# A Nanobody Against a LytTR-Type Domain, One Substitution at a Time

The target was an HTH LytTR-type domain-containing protein from a Flavobacteriales bacterium.

Target sequence: MPEQANKLEQKPQAMRTDTNGGNKERILIKANYQLVPVNLDEILFIKALSDYVIIKTTTGKYITLSTMKDMVSSLPENVFVRSHRSFIVNLDKVSAVKGSTIEIRDSEMRFSVPIGRAYKKDFKASLNAA

Starting nanobody: QVQLVESGGGLVQAGGSLRLSCAASGFTGPVWRMEWYRQAPGKEREGVASIRARGHGTRYADSVKGRFTISRDNAKNTVYLQMNSLKPEDTAVYYCNVIVLVGGDYTKSYWGQGTQVTVSA

Backbone model:
């Protein structure tokens, strides 16, 4: 019953959360009044934009109505970590960390994402994966 | 003293298989990620496969997906690259790259000397 109720609420939800090593999981997001499946392994980072979030992927971007709190709670917590009040990063796409800067690389694309002061302790813990 | 020792390269016919190994020792911090790169003559070094030291998380270049498998043995502190269905275009020097966390705030990268893989037609 929760899955049917959540379709009416239009928030991010996991469509397929199988235990096969985490590479084929998808999340359903509402974009342009359609539910769009997005492969988790294509997501580089997620950035806040007013009442929306931008989901930056290897093939482009999606914009969906969501809070950062709701977005991060809908994603695997050992893979997607909030680094800043305005950023969630995919740890599998992180190429380097230099102080308060996260470098994200996929093929030829390179991005820099900040680590917020309030998020640094928890981000360090996630890098060590205790 | 950090040491990375690659092995398992060689000459193989197209369609064949090789298993590369990279034994790592001497790190002063926890290993975060282990990766394989390759460089063919006259080309830039490119990433081939990556695996997180803990948890899940493998990545592959599109040109090797379905043919190559990265794995690790934590007890031996060794990362492997199983290369199947090899093609002449896989010919390159293959490098092991190990990334450690330093003080929890920095990642530092260490590179092996490389092992030659040659795939003949």
């Amino acid at each position: 019953m929760p899955e049917q109720a959540n379709k009416l609420e239009q928030k991010p939800q996991a469509m397929r959360t199988d235990t096969n090593g985490g590479n084929k999981e998808r999340i359903l997001i509402k974009a342009n009044y359609q539910l769009v499946p997005v492969n988790l392994d294509e997501i580089l980072f997620i950035k806040a934009l007013s009442d929306y979030v931008i989901i930056k992927t290897t093939t482009g971007k999606y914009i969906t109505l969501s809070t950062m709190k709701d977005m991060v709670s809908s994603l695997p917590e050992n893979v997607f970590v909030r680094s800043h009040r305005s950023f969630i990063v995919n740890l599998d796409k992180v190429s380097a960390v230099k102080g308060s800067t996260i470098e994200i690389r996929d093929s030829e694309m390179r991005f820099s994402v900040p680590i917020g002061r309030a998020y640094k302790k928890d981000f360090k813990a996630s890098l060590n994966a205790a | 003293q950090v040491q990375l020792v690659e092995s398992g390269g060689g000459l193989v016919q197209a369609g064949g298989s090789l298993r590369l190994s990279c034994a790592a020792s001497g790190f002063t911090g926890p290993v975060w990620r282990m990766e394989w790169y390759r460089q063919a003559p006259g080309k830039e070094r490119e990433g081939v496969a990556s695996i997180r030291a803990r948890g899940h998380g493998t990545r592959y270049a599109d040109s090797v997906k379905g043919r190559f498998t990265i794995s690790r043995d934590n007890a031996k502190n060794t990362v492997y690259l199983q290369m199947n269905s090899l093609k002449p275009e896989d010919t390159a020097v293959y490098y092991c790259n190990v990334i450690v966390l330093v003080g929890g705030d920095y990642t530092k990268s260490y590179w092996g000397q490389g092992t030659q893989v040659t795939v003949s037609a």

Every structure and every binding outcome described here was computed, not measured.

## D105Q

The first trial was D105Q, in CDR3. Tried D105Q; binding to the target dropped, per model, and the start remained the running best. Asp105 had formed a salt bridge with the target's Lys124, and its backbone had hydrogen-bonded with that of Gly99. The model could not place the glutamine variant reliably, so its contacts are unknown. Glutamine carries no charge, so the loss of the salt bridge may have contributed.

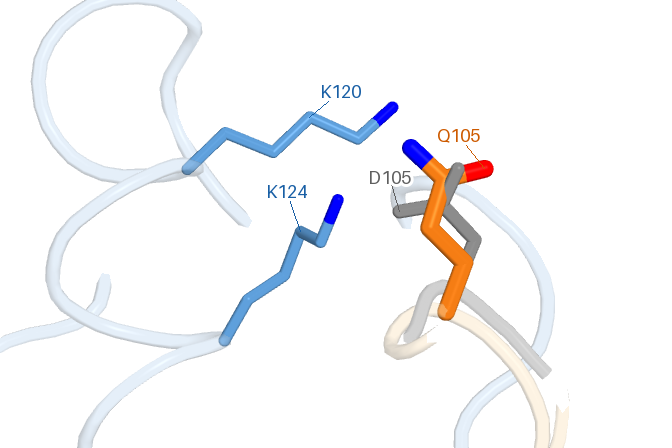
Close-up of D105Q, with the old side chain in gray, the new one in orange, and the target's Lys120 and Lys124 in blue. In every panel, a dashed line is a polar contact in that particular model; the text follows the consensus of the predictions, so the two can differ.

## L101A

Next came L101A, also in CDR3. With this substitution made, binding to the target was likely to be poorer, so it was not kept. Leu101 had rested against Leu127 and Asn128 of the target. No trustworthy placement came back for the alanine version. Alanine is much smaller than leucine, and probably left part of that greasy contact unfilled.

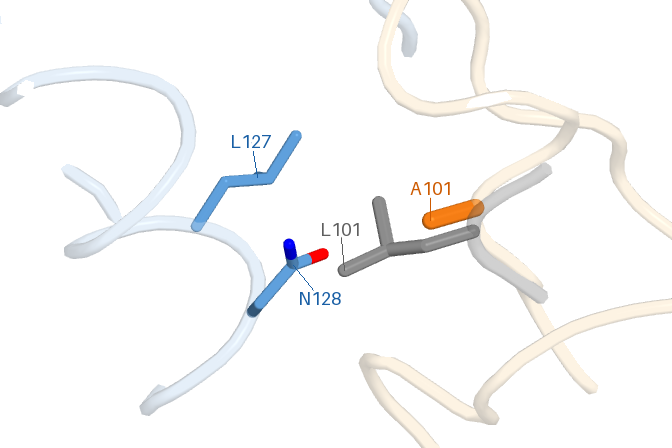
Close-up of L101A, with the target's Leu127 and Asn128.

## R52Y and S109T

This trial made two substitutions: R52Y in CDR2 and S109T in CDR3. Predicted binding by the R52Y, S109T variant far surpassed that of the running best, and the pair was carried forward.

Arg52 had made a salt bridge with the target's Asp92 and a side-chain hydrogen bond to the backbone of Asn78. Tyr52 instead hydrogen-bonded to the Asp92 side chain and lay against Ala130. The binder's Arg59 now formed a salt bridge with Asp92, while Arg33 gave up its own and reached the backbone of Val94. Thr109 only grazed Ser95, where Ser109 had no steady contact. A tyrosine can combine polar and aromatic contact, which may have helped, but this trial alone could not divide the credit.

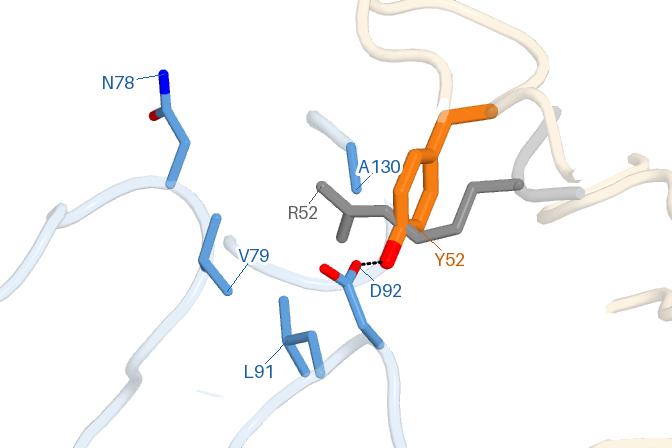
Close-up of R52Y, with the target's Asn78, Val79, Leu91, Asp92 and Ala130.

## Y52E and D105E

Two substitutions again: Y52E and D105E. Once they were introduced, the modelled interaction between this binder and the target weakened greatly, and neither was kept. The variant had no dependable pose, so the new contacts cannot be described. Glu52 would have put a negative charge where Tyr52 had met the negative Asp92, a likely source of repulsion. D105E kept the charge on a longer side chain; its share of the loss is unknown.

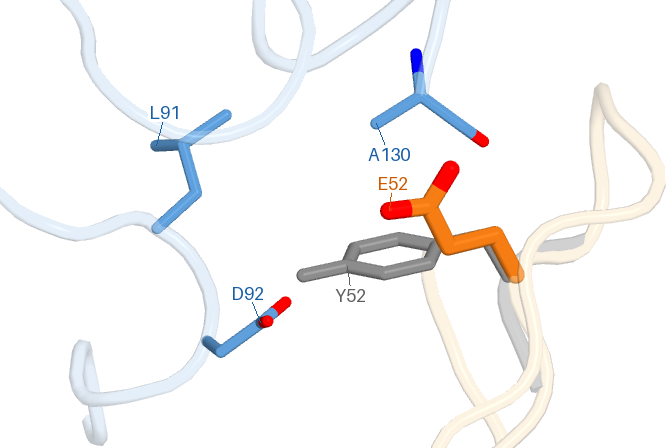
Close-up of Y52E laid onto the earlier design's pose, with the target's Leu91, Asp92 and Ala130.

## R54K

The next trial was R54K, in CDR2. Tried R54K; binding to the target rose sharply, per model, and Lys54 joined the running best. Both side chains are positive, and both hydrogen-bonded to the backbone of Asn128, while the residue's own backbone stayed paired with Ala130. What changed was the packing: Arg54 had lain against Asn128, whereas Lys54 lay against Ala129 and Ala130. Nearby, the backbone of the binder's His56 also paired with Ala130, and its Glu44 came up against the target's Glu108. Lysine's slimmer end may have suited these small alanines, though the contacts hardly account for so large a gain.

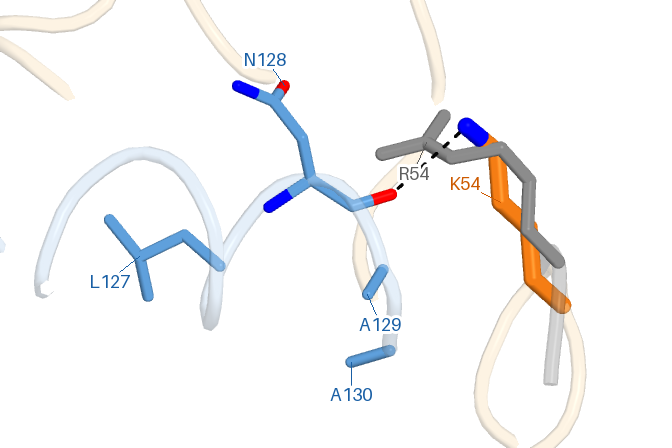
Close-up of R54K, with the target's Leu127, Asn128, Ala129 and Ala130.

## A53W

One residue earlier in CDR2 came A53W. With this substitution made, binding to the target was likely to be comparable, and Ala53 stayed. Alanine and tryptophan alike made only a glancing contact with Ala130. Elsewhere, the binder's Lys65 drew near the target's Lys24, a pairing of like charges. The large new ring found little to rest on, which would fit the flat result.

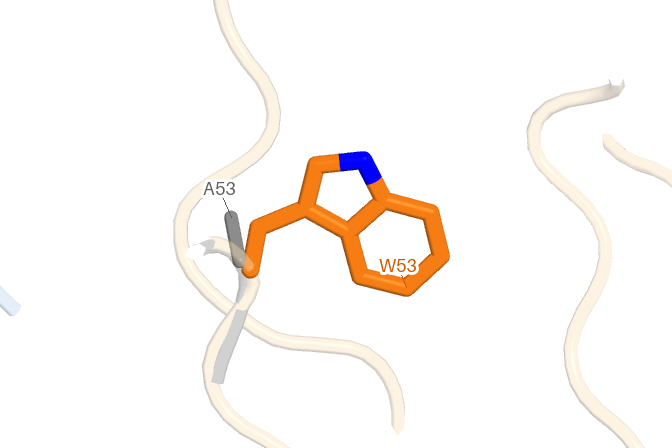
Close-up of A53W, where no target residue is near enough to be drawn.

## Y52F and L101Y

Here Y52F was paired with L101Y. Predicted binding by the Y52F, L101Y variant trailed that of the running best, and both were dropped.

Tyr52 had been hydrogen-bonding to the Asp92 side chain and to the backbone of Leu91. Phe52 kept contact with Asp92 and Ala130 but made neither hydrogen bond, as expected for a ring without a hydroxyl. Residue 101 shifted its contact from Asn128 to Leu127. Around them, Trp32 and Lys54 of the binder lost their packing against Ala130. The two substitutions could not be judged separately here.

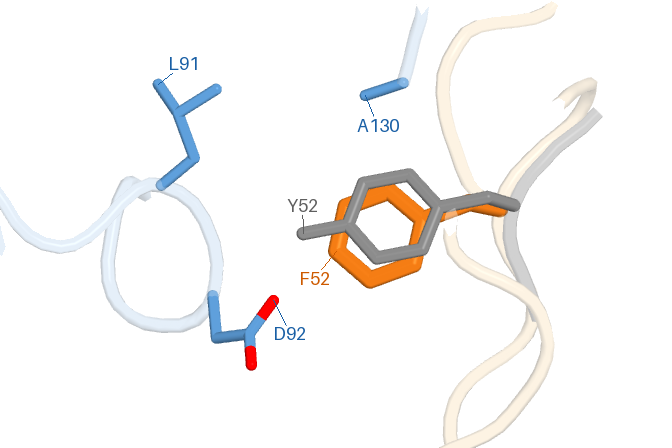
Close-up of Y52F, with the target's Leu91, Asp92 and Ala130.

## D105Y

Back at position 105, the trial was D105Y. Once it was introduced, the modelled interaction between this binder and the target weakened, and Asp105 was retained. Tyr105 did find contact, lying against Lys120 and Lys124. It lost the salt bridge with Lys124, however, along with the backbone pairing to Gly99. A neutral ring was probably a poor replacement for a negative charge beside two lysines.

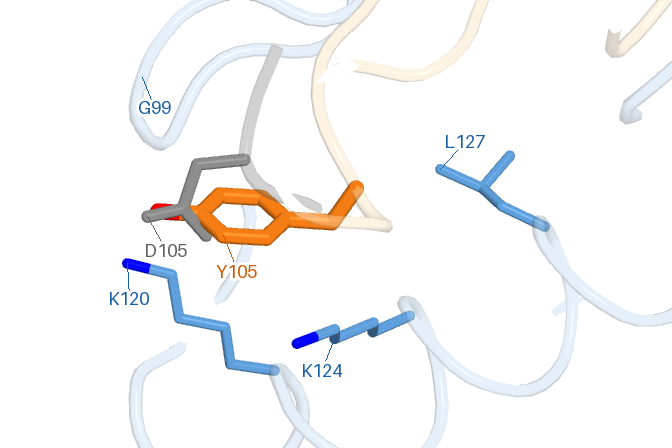
Close-up of D105Y, with the target's Gly99, Lys120, Lys124 and Leu127.

## Y52W and D105F

This trial combined Y52W with D105F. Tried Y52W and D105F; binding to the target dropped, per model, and the running best was unchanged.

Trp52 still touched Asp92 and Ala130 but lost both of tyrosine's hydrogen bonds, to Asp92 and to the backbone of Leu91. Phe105 preserved the backbone pairing with Gly99 and lay against Gly99, Lys120 and Lys124, but could not form the salt bridge. The binder's His56 gained a hydrogen bond to Asp92. Both swaps gave up polar contacts for bulk, a plausible cost, though not one that can be assigned to either alone.

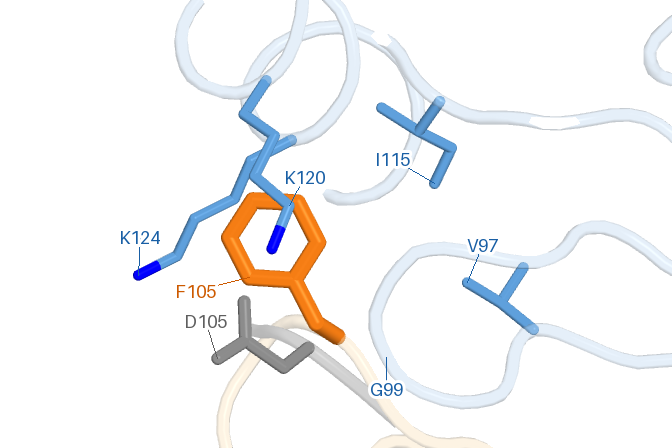
Close-up of D105F, with the target's Val97, Gly99, Ile115, Lys120 and Lys124.

## Y52R

Y52R put the starting residue back at position 52, now with Lys54 and Thr109 present. With this substitution made, binding to the target was likely to be far poorer, so Tyr52 stayed.

On paper Arg52 looked well employed: a salt bridge with Asp92, a hydrogen bond to the backbone of Asn78 and contact with Ala130. Yet Trp32 lost its hydrogen bond to the backbone of Leu127, Glu44 lost one to Ser107, and Gly55 lost its backbone pairing with Ala130. Because Arg59 already offered Asp92 a positive charge, a second may have added little. The result also suggests that tyrosine mattered to the earlier gain made with S109T.

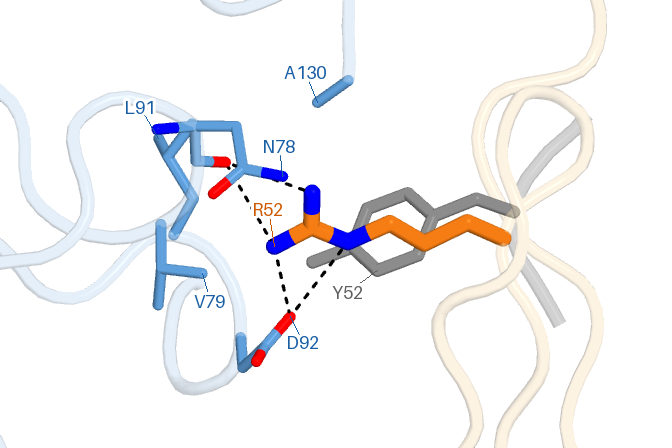
Close-up of Y52R, with the target's Asn78, Val79, Leu91, Asp92 and Ala130.

## K108E

In CDR3, K108E reversed a charge. Predicted binding by the K108E variant surpassed that of the running best, and Glu108 was carried forward. Neither the lysine nor the glutamate held a steady contact with the target, so the contacts do not explain the gain. A longer-range effect of charge is possible, but nothing in the model's contacts confirms it.

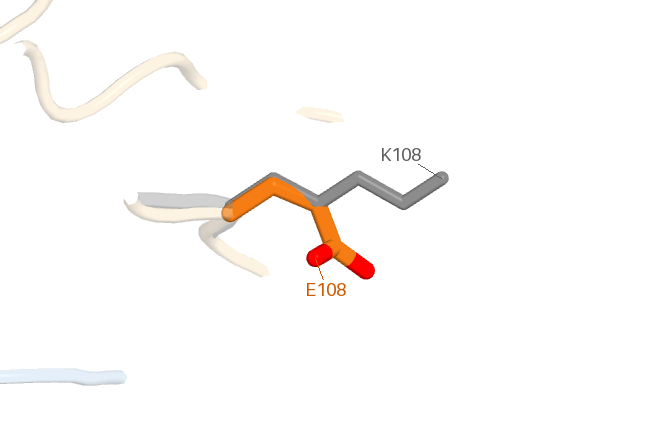
Close-up of K108E, where no target residue is near enough to be drawn.

## Y106W

Y106W exchanged one aromatic residue for another. Once it was introduced, the modelled interaction between this binder and the target persisted essentially unaltered, and Tyr106 was kept. Both rings lay against Lys98 and Gly99. Thr109 gained a hydrogen bond to the backbone of Ser95, while Asp105 lost its salt bridge with Lys124. Position 106 apparently tolerated either large aromatic.

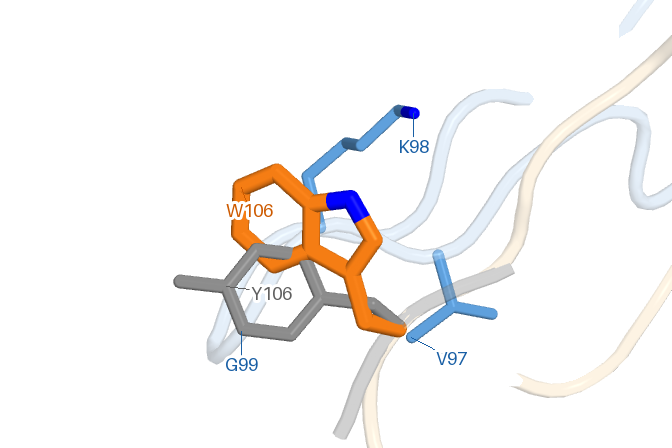
Close-up of Y106W, with the target's Val97, Lys98 and Gly99.

## Y52R and K54R

This trial returned two CDR2 positions to arginine: Y52R and K54R. Tried together, they made binding to the target drop sharply, per model, and the running best stood.

Arg52 regained its salt bridge with Asp92 but no longer lay against Ala130. Arg54 merely brushed Asn128, Ala129 and Ala130, without Lys54's hydrogen bonds. Trp32, Glu44 and His56 each lost a hydrogen bond as well. Y52R had already fared far worse alone, so the added cost of K54R remains unclear.

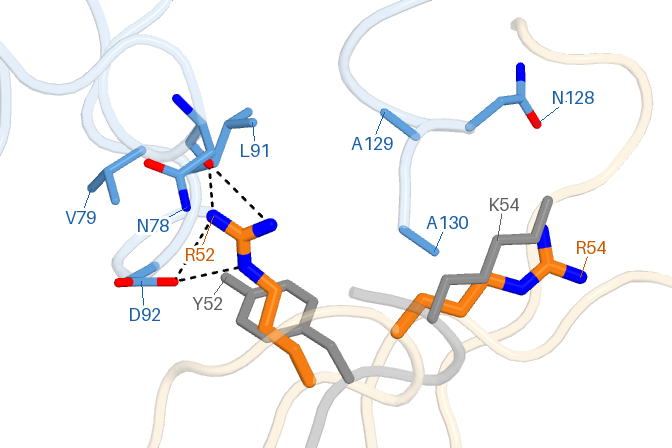
Close-up of Y52R and K54R, with the target's Asn78, Val79, Leu91, Asp92, Asn128, Ala129 and Ala130.

## Y52F

Now Y52F was tried by itself. With this substitution made, binding to the target was likely to be poorer, and Tyr52 remained. Phe52 kept its contact with Asp92 and Ala130 but lost the hydrogen bonds to the Asp92 side chain and to the backbones of Leu91 and Asp92. Since the two residues differ only by a hydroxyl, that group probably earned its place.

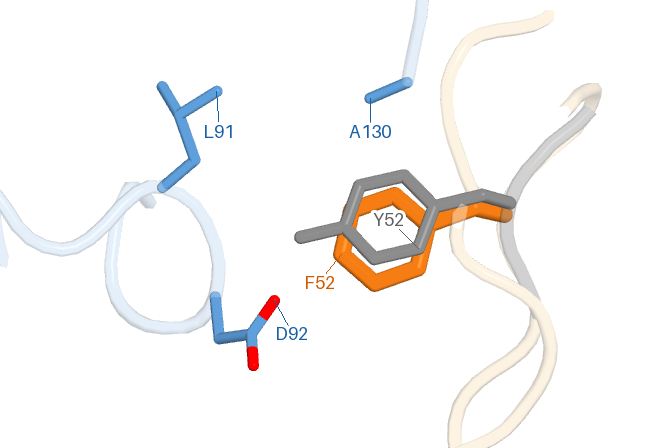
Close-up of Y52F, with the target's Leu91, Asp92 and Ala130.

## T109Y

At the far end of CDR3 came T109Y. Predicted binding by the T109Y variant trailed far behind that of the running best, and Thr109 was retained. Threonine had only skimmed Ser95; tyrosine settled against Ala96. Meanwhile, Asp105 lost its backbone pairing with Gly99. The larger side chain may have disturbed the loop, at a cost its new contact did not repay.

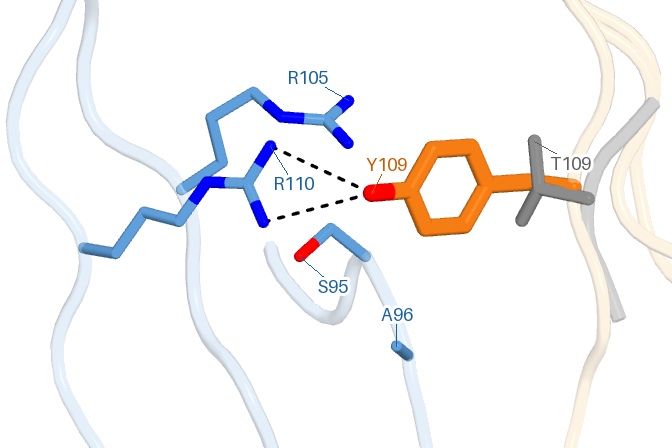
Close-up of T109Y, with the target's Ser95, Ala96, Arg105 and Arg110.

## T107N

T107N changed a residue facing the target's Val97. Once it was introduced, the modelled interaction between this binder and the target weakened greatly, and Thr107 stayed. Threonine had paired backbone to backbone with Val97, hydrogen-bonded to that backbone through its side chain, and lain against the valine. The asparagine variant had no reliable pose. Asparagine is polar and lacks threonine's methyl group, so it was probably a poorer partner for valine.

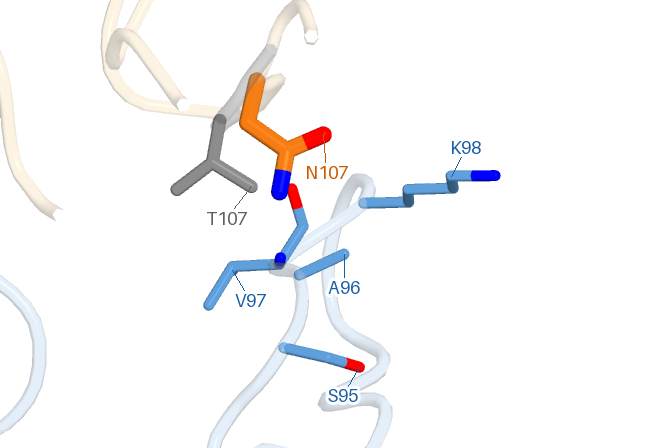
Close-up of T107N, with the target's Ser95, Ala96, Val97 and Lys98.

## Y52G and G104E

This trial joined Y52G to G104E. Tried together, they made binding to the target drop sharply, per model, and neither was adopted. Glycine has no side chain to replace tyrosine's hydrogen bonds or its contact with Ala130, a likely loss. Gly104 had only skimmed Lys124. With no dependable pose, the effect of Glu104 could not be isolated.

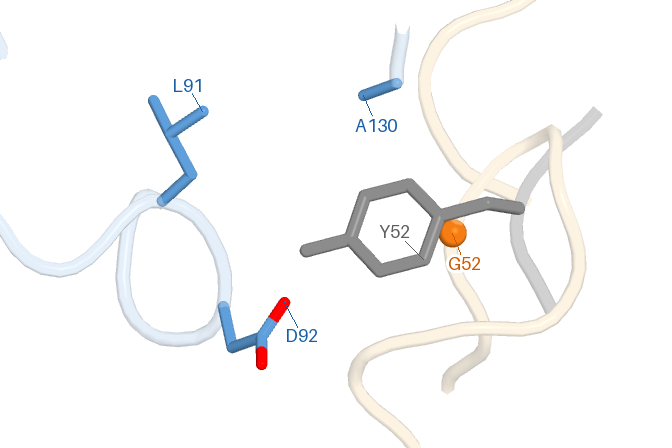
Close-up of Y52G, with the target's Leu91, Asp92 and Ala130.

## The final design

The overall best was the design carrying R52Y, R54K, K108E and S109T, predicted to bind far better than the start.

Final nanobody: QVQLVESGGGLVQAGGSLRLSCAASGFTGPVWRMEWYRQAPGKEREGVASIYAKGHGTRYADSVKGRFTISRDNAKNTVYLQMNSLKPEDTAVYYCNVIVLVGGDYTETYWGQGTQVTVSA

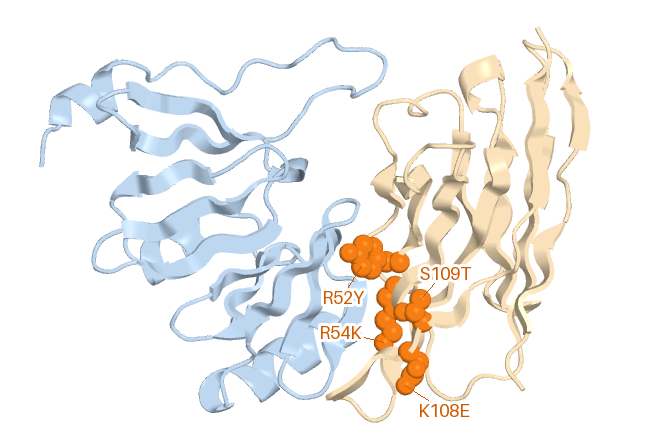
The whole final complex, with the target in pale blue, the binder in pale orange, and the side chains that differ from the start as orange spheres.

## What this target wants from a binder

The predictions favored a tyrosine at position 52, able to hydrogen-bond around Leu91 and Asp92 while resting on Ala130. Phenylalanine alone was worse and arginine far worse, so neither an aromatic ring nor a positive charge sufficed. Tryptophan, glutamate and glycine also lost, but always with a second substitution.

At position 54, lysine was strongly favored over arginine beside Asn128, Ala129 and Ala130. At 105, aspartate suited the neighborhood of Lys120 and Lys124: glutamine and tyrosine each lost alone, while glutamate and phenylalanine were tried only in pairs. Even so, the salt bridge was not the whole story, since Y106W lost it at no predicted cost.

Elsewhere in CDR3, the predictions favored leucine over alanine at 101, threonine over asparagine at 107 against Val97, and a large aromatic at 106. Position 109 called for restraint: tyrosine was far worse than threonine, and threonine's own advantage over serine was never isolated. Glutamate was preferred at 108 for reasons the contacts leave open, and bulk at 53 brought nothing.

For a new binder, the predictions favor matching Asp92 with hydrogen bonds as well as charge, keeping a negative residue near Lys124, and preserving the backbone pairings with Val97, Gly99 and Ala130. They advise against trading those polar contacts for size alone.